The starting design is a nanobody set against 6-carboxy-5,6,7,8-tetrahydropterin synthase from Vibrio. All structures and outcomes here are computed predictions, and none comes from a binding experiment.

Target: MKTAMYIDDLTAIDFSVYDGTDIKGDSISLSVMVTGEENETGMISDFGKIKPKLKFICDEEVDHRLVCDSRYLTVDNDRSAGEFPVSGGIIHAQGPSVMFCAIPMVSEDYVADIKHYLITKFCQAMPEFEFEIELTRSTTASFQYNHGLKLHDGNCQRIIHGHSSDLEIQINGQTCPKHHDWMAANLNGKHFFNANDVAVGEERTTVRYSASQGDFEVQIPNQLVEIVQGEPSIENISKHIAVLVKDLNPDAHSVRVKVSEGLSKGAVTLA

Starting nanobody: DVQLQASGGGSVQAGGSLRLSCVASQNIVLSKSMGWYRQVPGSQRERVALIAPFFTEYAGSVEGRFTISRDNAKNSIYLQMNNLKPEDSAVYYCRALLYQEYWGQGTQVTVSS

A model of the two together, with the target as the first chain:
């Protein structure tokens, strides 16, 4: 007879990843099974103890980072720099090493590599247990995006991290699949930046900013950049989309945009 | 930060053609929509043509006669105006929408009968 504990939807992980072709934002939910010997109270572990510890590892190791194979990074003390060949050019990124998650990327699906990495970290932290992880991504996401929030005092300041997003557009109270599809295609794979932070060159846009974790810099091919007014928070992204839809529909009485930042949260703009 | 310079206006007889150009000071591949508007003194500015990543749109009064196009390599959009009519006489403005709207200075088109 064999018994395991389980925790469904323990945490969401939002990250960017270089998959060998593109940098994408993604959002996954983590579920775990824990196997180990029962203690004197008949418990493998206390949910109140193990859940926060596993969440902390996810938050420290993968969440709000750019996941990539270590072969793309050069590390110098606390700073890392990477060059990522993408469609239409090369993305250059540098900053504090904590903005990256360097792992071996050997699988066809990067989710499998992230799963293996997290199992290794869980086992290192709690060698008395065995872990099975399930990582679930959205099957309904409209687009994926990357961003960084310069004014944020936490991990959202990291200049490349990302999310999957559901998008809903209503014009005069009616859902509009045509505008949804155009907008989703246009935004997919983009890096969102504050207009005040960009230096637009002939082929690439440079963004540099300093925040509490250190100095950040990226150079991104112009076609992968989405410039917004103000910080690229989900609130300002929803406003940006609403402005674009309203511009295409100047006679509309109302435009409603609902857009998620990862799983089960986001912003709504009514224009 | 983005500056638009419109040119190519002038005087022409009815039935003639003109081509307007609008050059941007910044890479226009970042613009989500661009367009041409026109204004007769005492009237509101009206949209004549729009170009967005996946479609174009024209005012009914110019459909079939005007063509908007975009050349990202030259940071430019164009308005080819054929079979011009006196009622097409106006100041023509180019506009770009990125995170906010930007307007060029107008170029006068005058069509004599």
């Amino acid at each position: 007879m064999k018994t395991a504990m389980y925790i469904d939807d323990l945490t969401a992980i939002d990250f960017s990843v270089y998959d060998g072709t593109d940098i994408k934002g993604d959002s996954i939910s983590l579920s775990v099974m824990v196997t180990g010997e029962e203690n004197e109270t008949g418990m493998i572990s206390d949910f109140g103890k193990i859940k926060p510890k596993l969440k902390f590892i996810c938050d420290e190791e993968v969440d709000h980072r750019l996941v990539c194979d270590s072969r793309y990074l050069t590390v110098d003390n606390d700073r890392s720099a990477g060059e990522f060949p993408v469609s239409g050019g090369i993305i250059h990124a540098q900053g504090p090493s904590v903005m990256f998650c360097a792992i071996p990327m050997v699988s066809e699906d990067y989710v499998a590599d992230i799963k293996h990495y997290l199992i290794t970290k869980f086992c290192q932290a709690m060698p008395e247990f065995e872990f099975e992880i399930e990582l679930t991504r959205s099957t309904t996401a409209s687009f994926q995006y990357n961003h960084g929030l310069k004014l944020h005092d936490g991990n959202c300041q990291r200049i490349i991290h990302g999310h999957s997003s559901d998008l809903e557009i209503q014009i005069n109270g009616q859902t509009c699949p045509k505008h949804h599809d155009w907008m989703a295609a246009n935004l997919n794979g983009k890096h969102f930046f504050n207009a005040n932070d960009v230096a637009v060159g002939e082929e690439r846009t440079t963004v540099r900013y300093s925040a509490s974790q250190g100095d950040f810099e990226v150079q991104i091919p112009n076609q992968l950049v989405e410039i917004v007014q103000g910080e690229p928070s989900i609130e300002n992204i929803s406003k940006h989309i609403a402005v674009l839809v309203k511009d295409l529909n100047p006679d509309a009485h109302s435009v409603r945009v609902k857009v998620s930042e990862g799983l089960s949260k986001g912003a709504v703009t009514l224009a | 930060d983005v500056q638009l310079q419109a040119s190519g206006g002038g005087s022409v007889q009815a039935g003639g053609s003109l081509r307007l150009s609008c050059v941007a000071s910044q890479n226009i591949v970042l613009s989500k929509s661009m367009g041409w508007y026109r204004q007769v003194p005492g009237s509101q500015r009206e949209r004549v043509a729009l170009i967005a990543p996946f479609f174009t749109e024209y005012a009914g009064s110019v459909e079939g006669r005007f063509t908007i196009s975009r050349d990202n390599a030259k940071n430019s959009i164009y308005l080819q105006m054929n079979n011009l009519k006196p009622e097409d006489s106006a100041v023509y403005y180019c506009r770009a929408l990125l995170y906010q709207e930007y307007w060029g200075q107008g170029t006068q088109v005058t069509v004599s009968s």

Numbering runs sequentially along each chain, not by an antibody scheme. The binder's CDR1 lies against target V200, E202 and N222, while CDR2 covers W182 and L248. CDR3 reaches the strand around target I227 and the helix bearing L244 and D247. In each round, the substituted residues are the binder's and those they touch are the target's. The best design so far is the incumbent.

What happens with L30D/L97P, given that L30 rests on V200, N222 and V225, and L97 on L244 and D247? The variant is far inferior by the score, with no reliable binding pose. Placing a charge beside valines and removing a leucine from the helix face could each be costly.

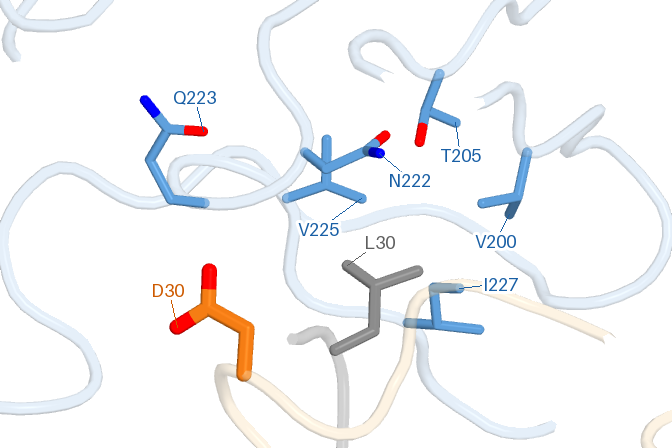
L30D laid onto the earlier pose near target V200, N222 and V225, with the old side chain gray, the new one orange and target residues blue. The close-ups each come from a single predicted structure, whose polar contacts are dashed; the discussion ignores those that don't recur across predictions.

How does L30F/P53W fare, replacing that same L30 and a proline that only grazes N186? Predicted affinity is essentially unchanged, so the starting design stays. F30 keeps the leucine's contacts and adds I227, and W53 lies against W182, M183 and N186. Binder N27 loses its hydrogen bond to E202, however, which may help offset the added packing.

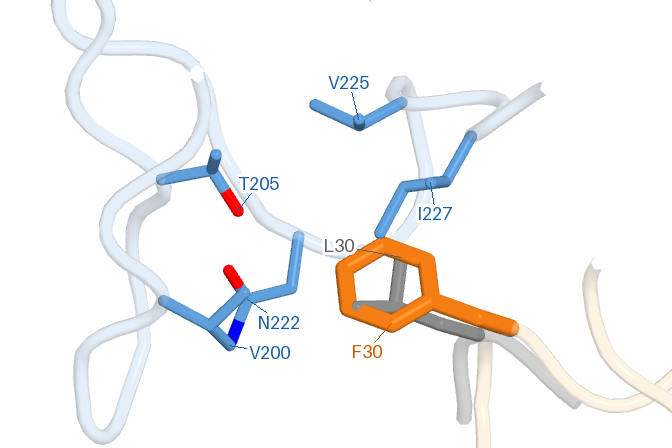
L30F with target V200, N222, V225 and I227.

What of L98I/Q100R, where L98 only brushes H240 and L244, and Q100 brushes Q229? Predicted affinity increases greatly, and this becomes the incumbent. I98 packs against I227, a natural hydrophobic pairing, while R100 finds no lasting partner. CDR1 also resettles, with Q26 reaching G201 and E202, and N27 bonding backbone to backbone with E202. The isoleucine is a plausible contributor, but neither substitution is tested alone.

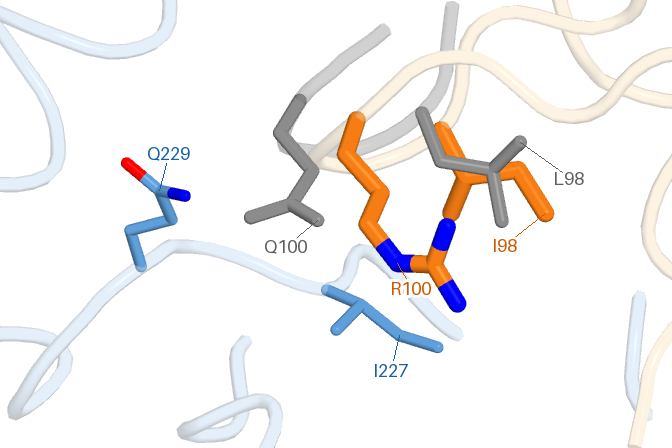
L98I/Q100R with target I227 and Q229.

Next, what does S31F/K32G/A52G do? S31 touches Q223 and A52 touches W182. K32, though near the positive K190, forms a salt bridge with E226 and a hydrogen bond to the V225 backbone. Predicted affinity decreases sharply. None of the new residues holds a steady contact, and Q26 and N27 lose their recent gains. The glycines probably give up useful anchors, with no return from the phenylalanine.

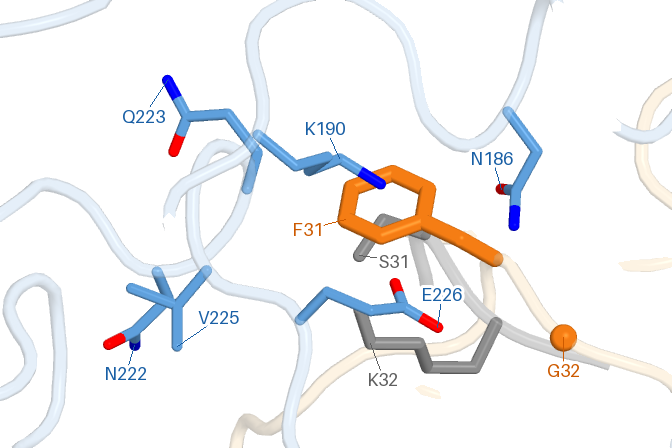
S31F/K32G with target K190, Q223, V225 and E226.

Where does S31V/R95H/I98G lead, with S31 on Q223, R95 salt-bridged to D247 and I98 on I227? By the score it is far inferior, and no dependable pose emerges. Histidine is shorter than arginine and mostly neutral, and glycine has no side chain, so both the charge pair and the packing are likely forfeited.

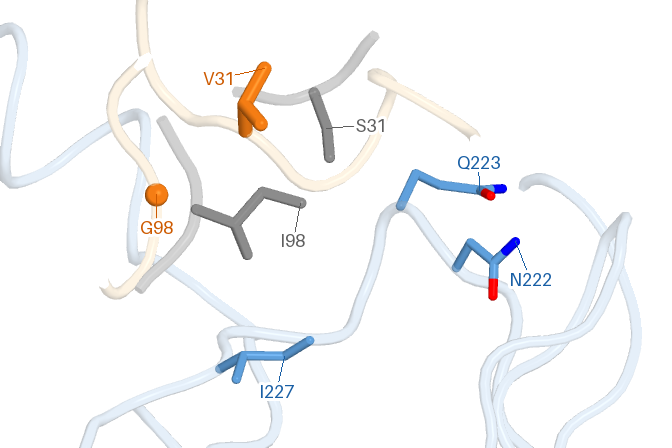
I98G/S31V with target N222, Q223 and I227.

How about S33Y/F55L/L97P? S33 just reaches D247, F55 lies against K178, W182 and L248, and L97 against L244 and D247. Predicted affinity decreases. Y33 packs on W182 and L248 and hydrogen-bonds to D247, but L55 and P97 make only glancing contact, and binder I98 leaves I227. The lost packing seems to outweigh whatever the tyrosine adds.

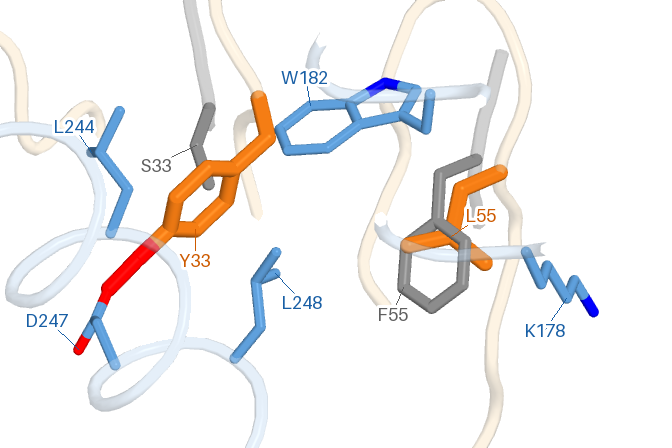
S33Y/F55L with target K178, W182, D247 and L248.

What follows from F54G/F55Y/E101P, when F54 rests on W182 and A185, F55 on K178, W182 and L248, and E101 has no regular partner? This variant is superior by the score and becomes the incumbent, retaining L98I/Q100R. Y55 keeps an aromatic ring on W182 and L248, G54 only skims W182, and P101 stays clear. Binder S33 gains a hydrogen bond to D247. The ring at 54 appears dispensable here, though the contacts do not reveal which substitution helps.

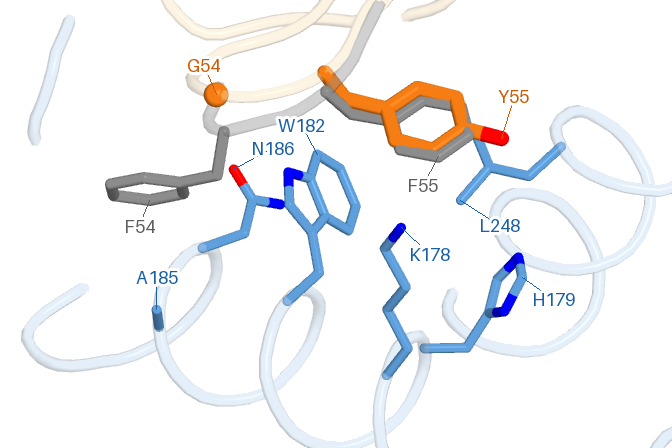
F55Y/F54G with target W182, A185 and L248.

What is the effect of S33N/P53V/L97Y? S33 hydrogen-bonds to D247, the P53 backbone bonds to W182, and L97 sits on V243, L244 and D247. Predicted affinity decreases steeply. N33 keeps its bond and adds L244 and L248, and V53 keeps the backbone bond, while Y97 loses D247. These local changes explain little, but Q26 and N27 lose their hold on G201 and E202 in its earlier form, suggesting that the binder sits differently.

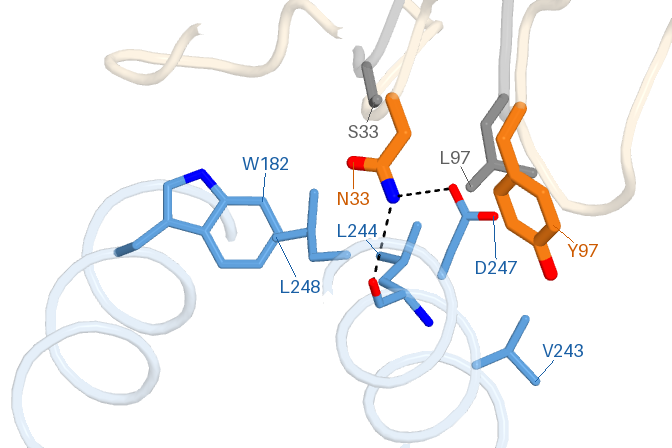
L97Y/S33N with target V243, L244, D247 and L248.

What does CDR1 make of Q26K/N27Y/S31Y? Q26 spans V200 through E202, and S31 touches Q223. N27 pairs with the E202 backbone, touches E203 and hydrogen-bonds to N222. The result is inferior by the score. K26 retreats to V200, bonding to its backbone, Y27 merely leans on E202, and Y31 covers N222 and Q223. The extra bulk probably fails to repay the asparagine's lost hydrogen bonds.

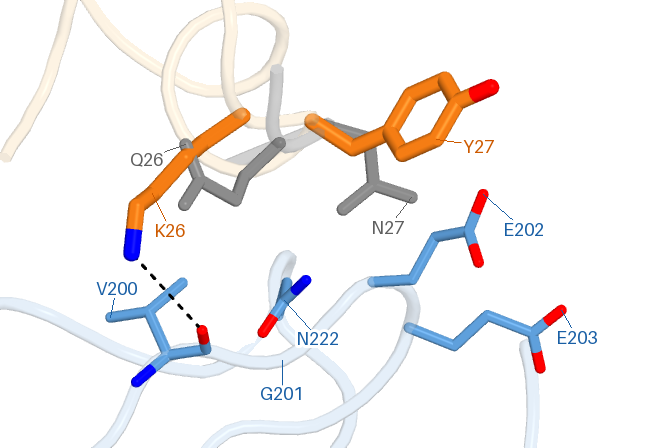
Q26K/N27Y with target V200, G201, E202 and N222.

How does I28T/S33K/Y99L turn out, with I28 against V200, N222 and I227, S33 bonded to D247, and Y99 across A195 and I227 through Q229? It is far inferior by the score and lacks a convincing pose. Threonine and leucine offer less surface to the patch around I227, and lysine may be too long to use the nearby acid.

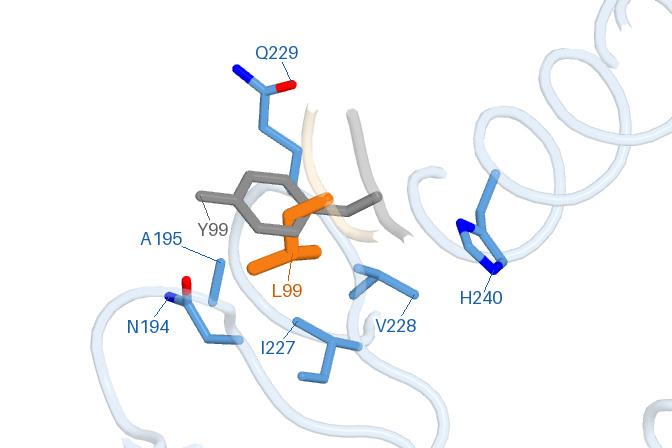
Y99L laid onto the earlier pose near target A195, I227, V228 and Q229.

And Q26T/N27H, at the pair that grips V200 through E203 and bonds to N222? Predicted affinity decreases. T26 touches V200 and hydrogen-bonds to N222 and the G201 backbone. H27 keeps the E202 backbone bond and the E203 contact but loses N222. With so much preserved or replaced, the contacts give no clear reason.

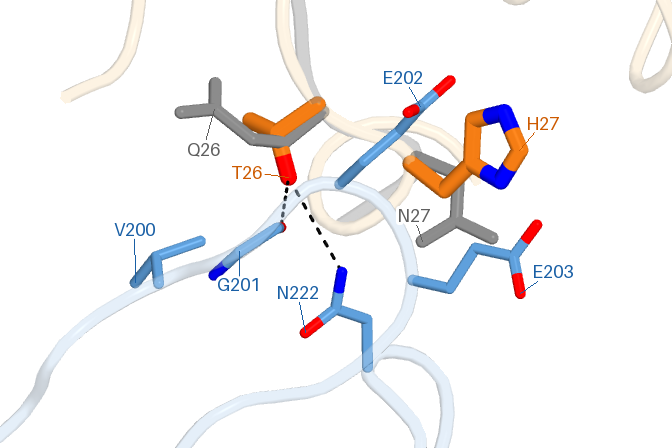
Q26T/N27H with target V200, G201, E202 and N222.

What does N27H/R95K bring, altering the asparagine at E202, E203 and N222 and the arginine paired with D247? The score again places the variant below the incumbent. K95 preserves the salt bridge, but H27 hardly reaches E202 or N222, and Q26 slips off G201 and E202. A looser CDR1 is a plausible cause, although a cost from lysine cannot be excluded.

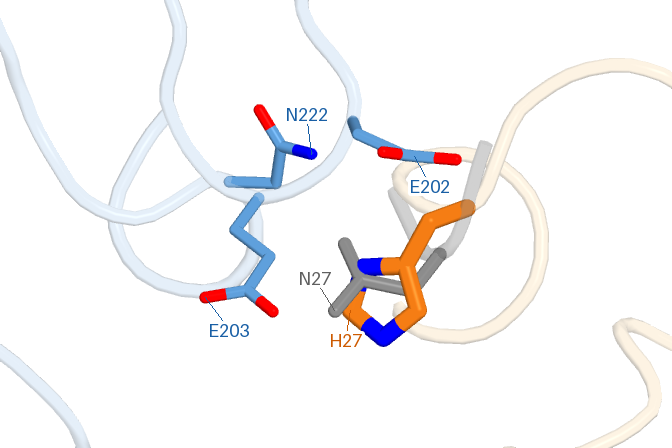
N27H with target E202, E203 and N222.

What comes of A52L/P53V, where A52 packs against W182 and the P53 backbone bonds to it? There is a large decrease in predicted affinity. L52 touches both W182 and L248, and V53 keeps the bond, yet distant Q26 leaves V200 through E202. Added bulk or a less rigid CDR2 may shift the whole binder.

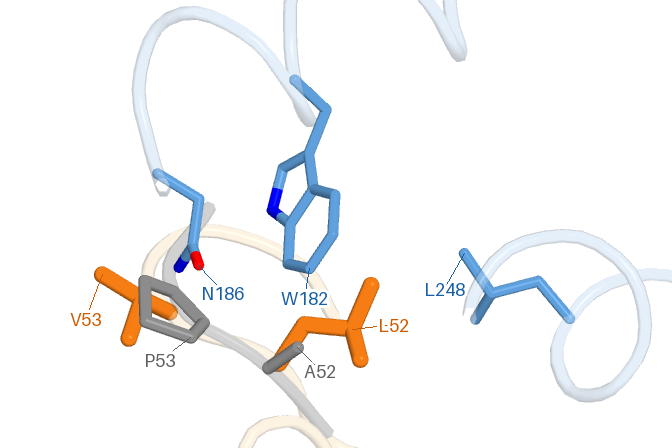
A52L/P53V with target W182, N186 and L248.

Where does S31M/S33D/Y99H stand, given S31 on Q223, S33 bonded to D247, and Y99 on A195 and I227 through Q229? It is far inferior by the score. H99 keeps the tyrosine's partners, M31 has no stable contact, and D33 puts a negative charge beside D247. Repulsion in place of a hydrogen bond is a likely contributor, and CDR1 shifts as well.

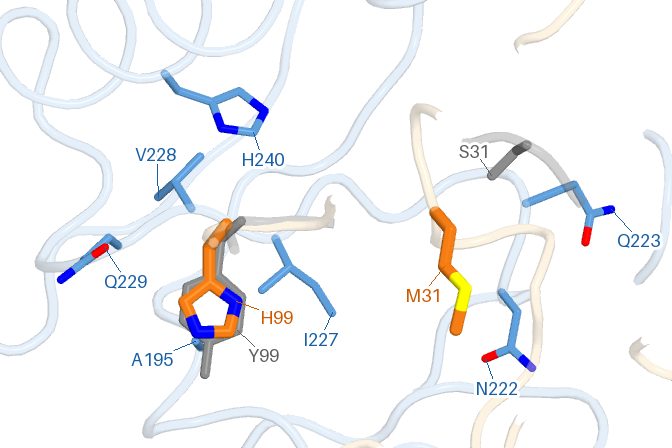
Y99H/S31M with target Q223, I227, V228 and Q229.

What results from N27R/Y55N, with N27 bonded to E202 and N222, and Y55 resting on W182 and L248? Predicted affinity decreases greatly. R27 touches E202 without forming a salt bridge, and N55 leaves W182 and only grazes L248. Losing both the hydrogen bonds and the aromatic cover probably weakens two separate parts of the interface.

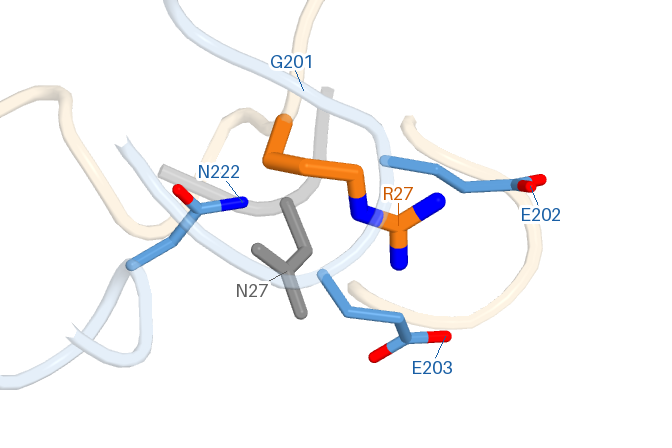
N27R with target E202, E203 and N222.

The best design overall is the round seven incumbent, carrying F54G/F55Y/L98I/Q100R/E101P. It is far superior to the start by the score, and its interface is confidently predicted.

Final nanobody: DVQLQASGGGSVQAGGSLRLSCVASQNIVLSKSMGWYRQVPGSQRERVALIAPGYTEYAGSVEGRFTISRDNAKNSIYLQMNNLKPEDSAVYYCRALIYRPYWGQGTQVTVSS

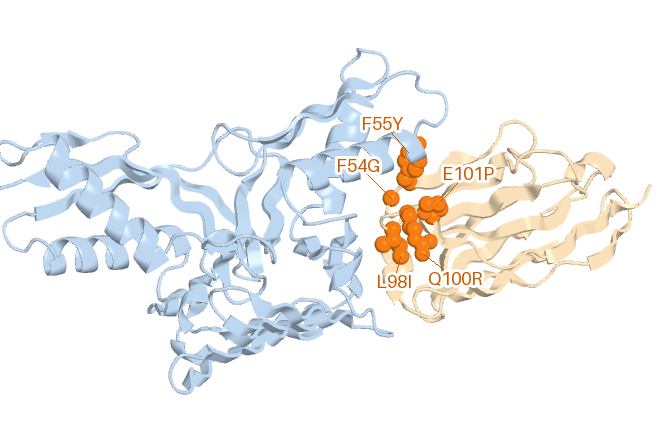
The final complex, with the target pale blue, the binder pale orange and the side chains that differ from the start as orange spheres.

Because substitutions always come in groups, preferences at single positions remain inferences. The predictions favor hydrophobic cover for target I227 and its neighbors from binder I28, I98 and Y99, and leucine at 97 against V243 and L244. Target W182 and L248 suit an aromatic ring at binder 55, with the compact A52 nearby. Target D247 suits positive partners in binder R95 and framework R47, plus a hydrogen bond from the small S33, while target E226 pairs with binder K32. Along target V200 through E203 and N222, the favored binder residues are the neutral, polar Q26 and N27.

The predictions disfavor variants with an acid at binder 30 or 33, proline at 97, glycine at 32 or 98, a nonaromatic residue at 55, or a bulkier residue at 27 or 31. Extra local contact is not enough, since several variants gain it and still decline in predicted affinity while losing their hold elsewhere.